# Fitting a minibinder to an NlpC/P60 domain

How do you grip a surface with few large hydrophobic side chains? This site on an NlpC/P60 domain-containing protein is mostly loop, mixing exposed backbone with small nonpolar residues and scattered charges. A binder has to pack against it while compensating the polar groups it takes away from water.

Target sequence: MTSEPQALIAARAWIGTPYVLSAALRGVGCDCIGLVRGVWSDVTGKPAPAPPPWRADWANSSARPLVQAARQYLCPIALDAARPGDVVVLRMQGNREAHCGILEQDGQFIHALEGVGVTRVPFAAYRAGLSFAARFPSSEELD

Starting 88-residue minibinder: LPRRRFFIIIIDFNDPSYSIPKNGDSIYATVVDAETGEVVADGAVRYFNPPGRPVTFEFEDFDGRIHRVRGRKARSRDGNLYLEVEEL

Co-folded model of the target and the binder:
Amino acid sequence: MTSEPQALIAARAWIGTPYVLSAALRGVGCDCIGLVRGVWSDVTGKPAPAPPPWRADWANSSARPLVQAARQYLCPIALDAARPGDVVVLRMQGNREAHCGILEQDGQFIHALEGVGVTRVPFAAYRAGLSFAARFPSSEELD
Amino acid sequence: LPRRRFFIIIIDFNDPSYSIPKNGDSIYATVVDAETGEVVADGAVRYFNPPGRPVTFEFEDFDGRIHRVRGRKARSRDGNLYLEVEEL
Repeated sequence: MTSEPQALIAARAWIGTPYVLSAALRGVGCDCIGLVRGVWSDVTGKPAPAPPPWRADWANSSARPLVQAARQYLCPIALDAARPGDVVVLRMQGNREAHCGILEQDGQFIHALEGVGVTRVPFAAYRAGLSFAARFPSSEELD
Repeated sequence: LPRRRFFIIIIDFNDPSYSIPKNGDSIYATVVDAETGEVVADGAVRYFNPPGRPVTFEFEDFDGRIHRVRGRKARSRDGNLYLEVEEL
């Protein structure tokens, strides 16, 4: 079997979704967290939890709220084990852990980018900021 | 004839009891006529996003008329999602 992960297939369906802060409605709007929440719900069939409040300085928090959410709802993996369909968390300008997305084939990355929407880009430009990786659970792992 | 425009307003769309909609699901929403500002529906709005097709919605207004609309753009504010749509 050479089938691709469900999460990757789901993530591709979100490509072209406009960027809308705090949203998670495919084809209408999402942000980076909303993309991951949407794919999680697509894969699991369950309601995704509400995102953390935006702009409450969460990206500067020593608690690492993106990572904490990923640990709670996804299956953490070693950074070198990350493969297409896996979630990556990224440090941005100022060492802020403020971005995430889903790895694609061929060294590409699917993410929601402000001003663009959900798009596929080379991951090489983001790799230096990689700080955490996690995998979507299978439907059986959620019971 | 000019196409009618509406705003579909989803209140508190991040409430934990709210499932992220899938293709064909209903969303509880308020619909406002974009020109008159009047609320024309308040209830189930069906959401459609099949692969390779534009996002569309279907709702029944207070007069019992069924409207089919296409999504134009969306904005979030104060926990609400505001969708501008145009009748097909």

Every structure and effect on binding described here comes from computation, with nothing measured at the bench. Each candidate is built from the best design so far, the working design, and ranked against it. All mutations are in the binder.

## 1. What does N14->K + I20->P + K22->R do?

Prediction: binding weakens greatly. At the start, binder N14 hydrogen-bonds to target S22 and R37, binder I20 rests against target A24, R37, S41 and A48, and binder K22 bonds to the target's S41 backbone. The candidate cannot be placed reliably, so its contacts are unknown and no single mutation takes the blame.

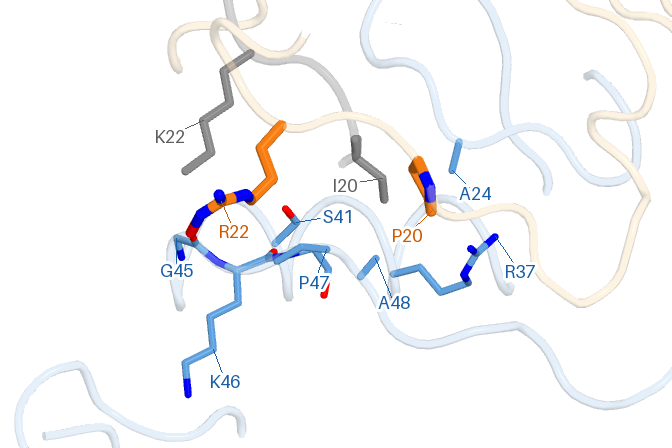
I20->P and K22->R near target R37, S41 and A48, with old side chains gray, new ones orange and target residues blue. Here and below, any dashes link polar atoms that lie close in one sampled model; only those that persist from model to model count as bonds in the text.

## 2. How does I20->S fare?

Prediction: binding strengthens. Serine gives up most of isoleucine's packing but still touches target S41 and adds a hydrogen bond to target D42. A small hydroxyl-bearing side chain seems to suit this polar stretch of helix. This becomes the working design.

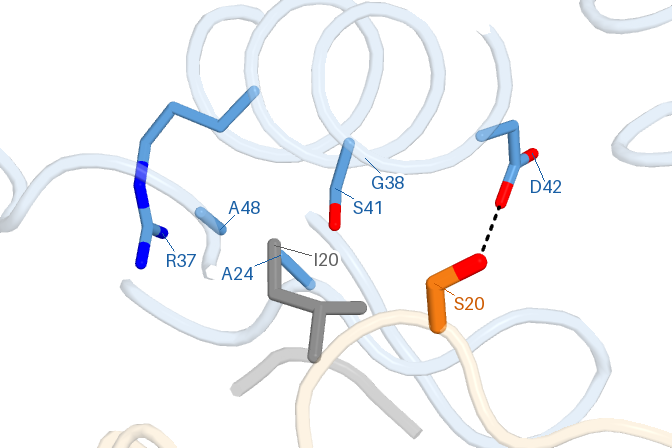
I20->S beside target G38, S41 and D42.

## 3. What about F13->Y?

Prediction: the mutation is harmful. Tyrosine packs against target S22 and A23, as phenylalanine does, and adds hydrogen bonds to their backbone. However, binder P16 and S19 lose contact with target P47, so the new bonds may come at the expense of the loop's overall fit.

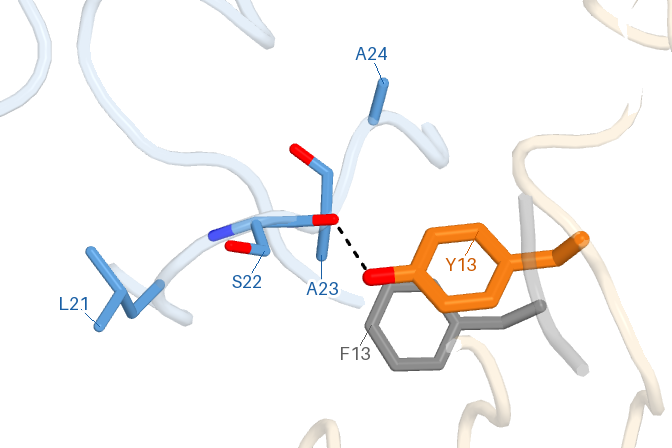
F13->Y beside target S22 and A23.

## 4. What happens with F57->V?

Prediction: binding is much weaker. Binder F57 only grazes target V28, and valine makes no lasting contact. Elsewhere, binder N14 loses its hydrogen bonds to the target. The ring may matter mainly as support for the binder's own fold.

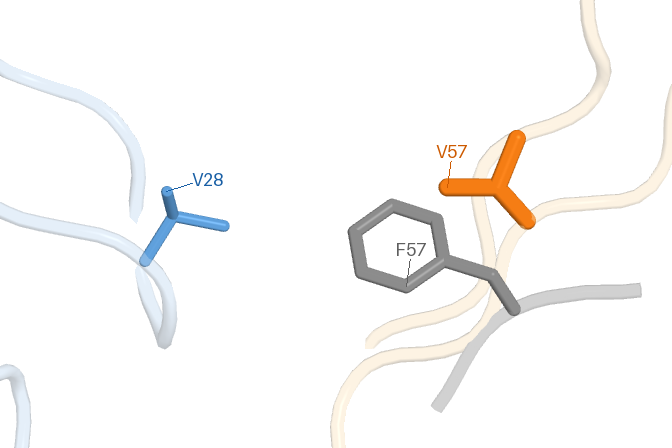
F57->V near target V28.

## 5. How does L1->M + S19->V + S20->A compare?

Prediction: the combination is very harmful. Alanine bonds through its backbone to target S41 but lacks serine's bond to target D42. Valine trades a bond to the target's A48 backbone for added packing on target K46, while binder position 1 stays off the interface. The missing D42 bond is a plausible cost, though it is not isolated here.

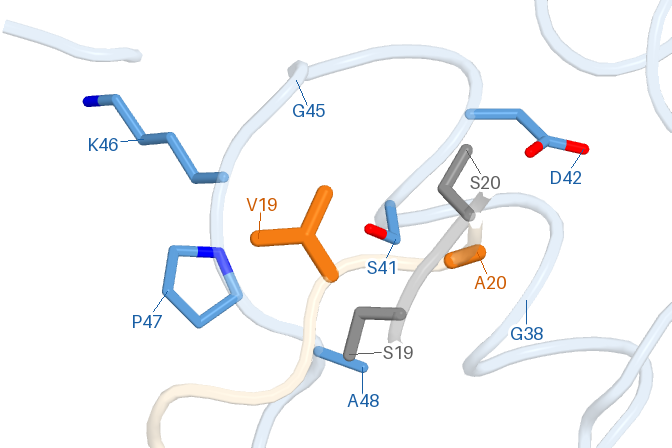
S19->V and S20->A near target S41, D42, K46 and P47.

## 6. What follows from N14->D + S20->K + L81->Y?

Prediction: binding weakens sharply. The replaced residues supply hydrogen bonds to target S22, R37 and D42 and packing against target V28. With no trustworthy model of the new complex, the cause remains open.

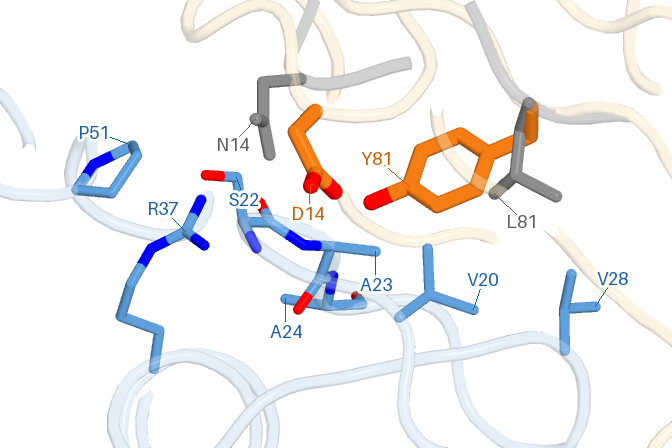
N14->D and L81->Y, overlaid on the working design's pose, near target S22, V28 and R37.

## 7. What does I10->W + Y47->F + R75->E do?

Prediction: these mutations are strongly harmful together. Binder Y47 bonds to the target's R26 backbone, and phenylalanine has no hydroxyl to offer. Binder I10 and R75 only brush target L25 and V20, respectively. The candidate's placement is too uncertain to say more.

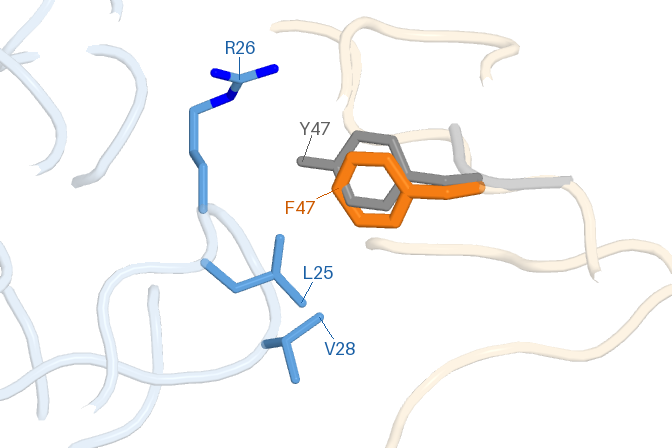
Y47->F, overlaid on the working design's pose, near target L25, R26 and V28.

## 8. How does N14->Y + S20->H + N49->Y fare?

Prediction: binding is far weaker. The old side chains hydrogen-bond to target S22, R37, D42 and R26. The new rings only pack, with histidine reaching target W14 and A24. Added bulk apparently cannot replace this set of polar contacts.

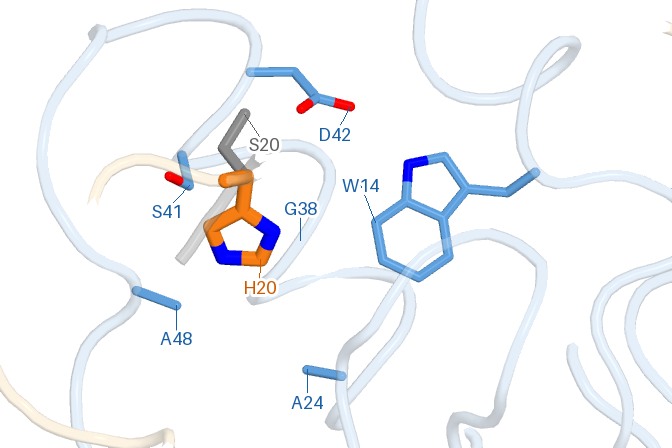
S20->H among target W14, A24, S41 and D42.

## 9. What about G71->F?

Prediction: the mutation is harmless, with no clear gain. Phenylalanine reaches target V28, which glycine does not, while binder N14 loses its bonds to target S22 and R37. These changes may cancel, and the working design stays as it is.

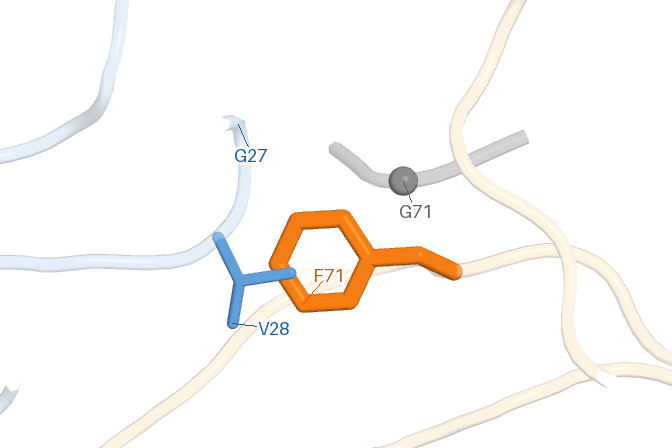
G71->F near target G27 and V28.

## 10. What happens with F13->L + S19->V + G71->F?

Prediction: the combination strengthens binding. Leucine keeps the contacts with target S22 and A23, valine lies against target K46 and P47, and phenylalanine meets target V28. Binder Y18 also engages target A24, although binder positions 14 and 19 lose hydrogen bonds. Better nonpolar packing may explain the gain, but G71->F alone is neutral and the others are not isolated. All three enter the working design.

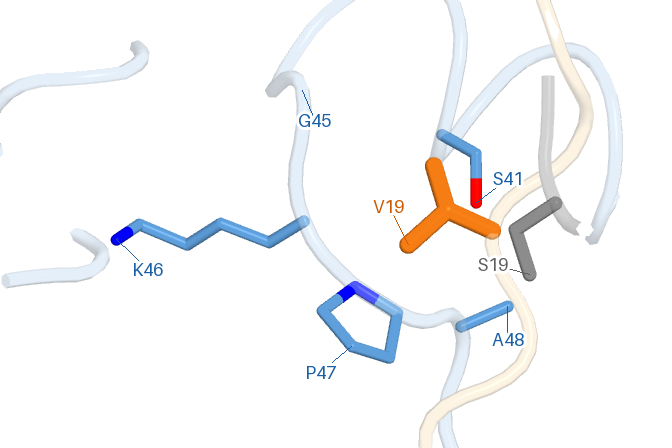
S19->V beside target K46, P47 and A48.

## 11. How does L13->I compare?

Prediction: binding is essentially unchanged. Isoleucine keeps the contact with target A23 and loses target S22, while binder Y18 gains a backbone bond to target A48. Either aliphatic shape seems acceptable, and leucine stays.

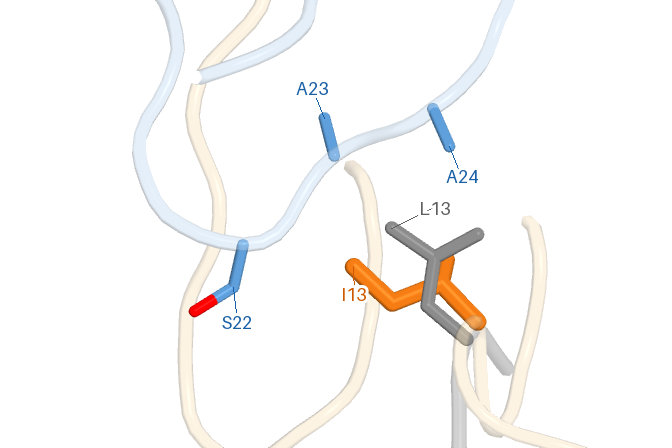
L13->I beside target S22, A23 and A24.

## 12. What does A74->L do?

Prediction: it is very harmful. Alanine sits at the edge of contact with target V20 and V28, and leucine packs against both. Binder Y18 meanwhile loses its packing on target A24, suggesting that the larger side chain props the surfaces apart.

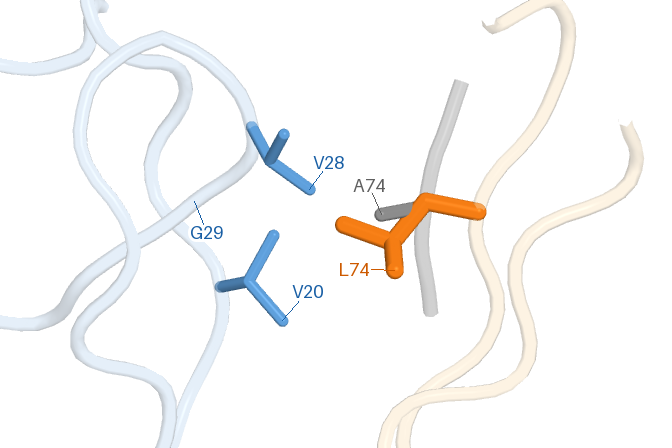
A74->L near target V20, V28 and G29.

## 13. What follows from F71->W + A74->S + L81->Y?

Prediction: binding weakens. Tryptophan adds contact with target P18, serine bonds to the target's V28 backbone, and tyrosine keeps target A23 but loses target L25. These mostly added contacts do not readily explain the decline.

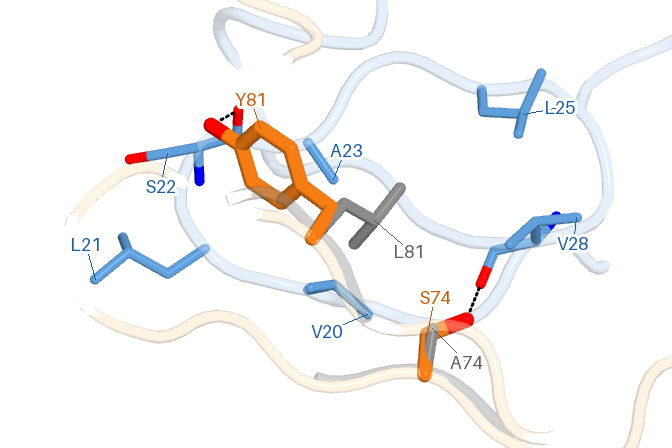
L81->Y and A74->S near target A23, L25 and V28.

## 14. How does A74->F fare?

Prediction: binding weakens substantially. The ring reaches target P18 and V20, but binder Y18 and L81 lose their packing on target A24 and A23, respectively. As with leucine, there seems to be too little room.

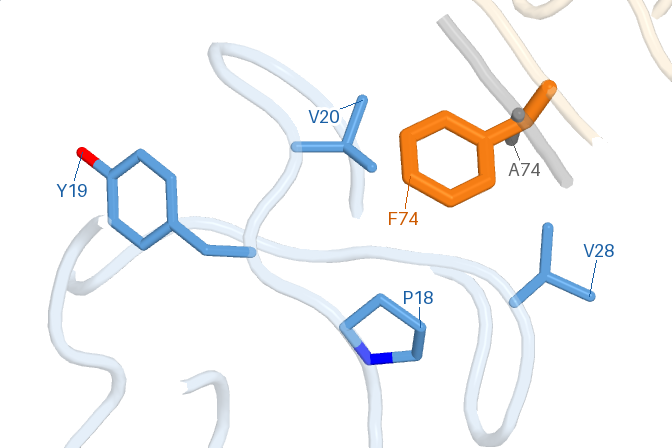
A74->F near target P18, V20 and V28.

## 15. What about F6->R?

Prediction: the mutation is helpful. Neither side chain holds a contact with the target, and the only addition is binder S20 packing against target S41. The effect is presumably indirect, as the contacts explain little. R6 joins the working design.

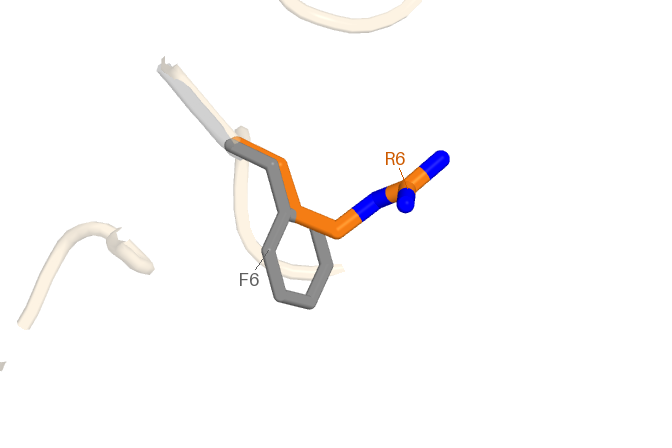
F6->R, with no target residue close enough to draw.

## 16. What happens with N23->D?

Prediction: binding stays about the same. Both side chains merely skim target R26, so the new negative charge is probably too loosely placed to form a useful salt bridge. Asparagine stays.

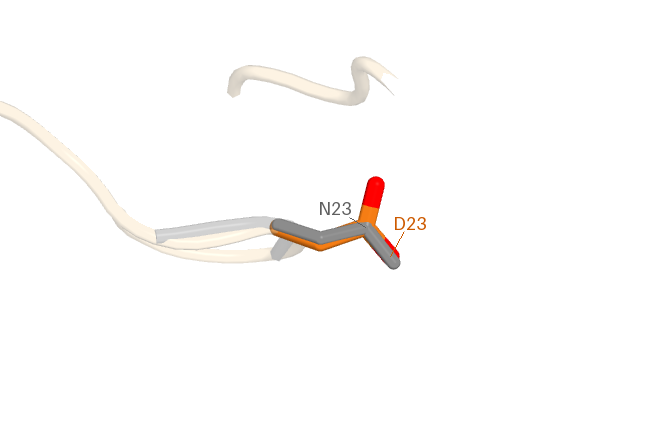
N23->D, with no target residue near enough to show.

## 17. What does S20->L do?

Prediction: it greatly weakens binding. Serine nestles against target G38 and S41 and hydrogen-bonds to S41 and D42. Leucine instead contacts target A24 and A48, and binder Y18 loses its hold on A24. The larger residue appears both to forfeit polar bonds and to crowd a neighbor.

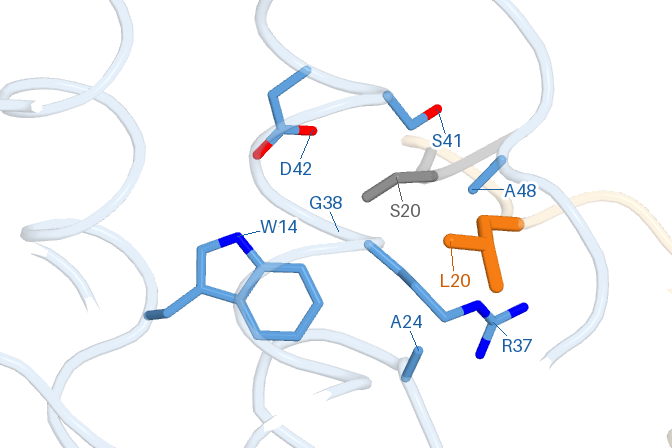
S20->L among target A24, S41, D42 and A48.

## What this target wants

Candidate 15 ranks highest, carrying F6->R + F13->L + S19->V + I20->S + G71->F. It is predicted to bind much more strongly than the starting design, with a confidently modelled interface.

Final sequence: LPRRRRFIIIIDLNDPSYVSPKNGDSIYATVVDAETGEVVADGAVRYFNPPGRPVTFEFEDFDGRIHRVRFRKARSRDGNLYLEVEEL

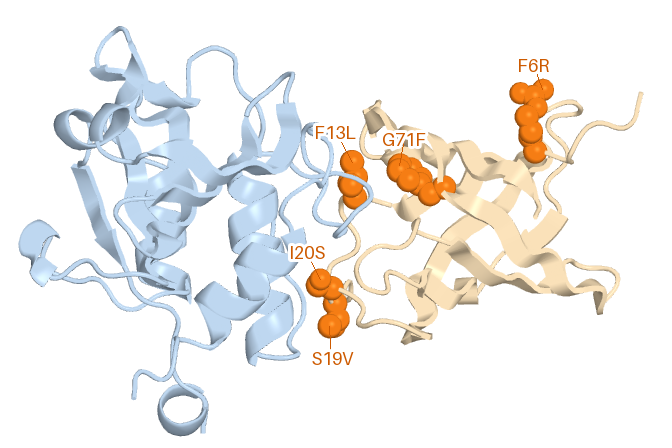
The final complex, with the target pale blue, the binder pale orange and side chains that differ from the start as orange spheres.

The predictions most clearly favor a small polar residue at binder position 20, where serine bonds to target D42 and outranks both isoleucine and leucine. The surrounding loop carries much of the interface. Leucine or isoleucine at binder position 13 covers target A23, binder V19 lies on target K46 and P47, and binder Y18, P21 and K22 supply further hydrogen bonds.

On the binder's strands, the favored design places I27 and Y47 against target L25, L81 against target A23, and F71 and L83 against target V28. Binder Y47 and S76 also bond to the target's backbone. Most of these roles are not tested singly. Away from direct packing, the predictions prefer arginine to phenylalanine at binder position 6, and phenylalanine to valine at 57.

They disfavor bulk at binder positions 20 and 74, and tyrosine at 13. On this surface, an added contact is worth judging by what it costs the rest of the interface.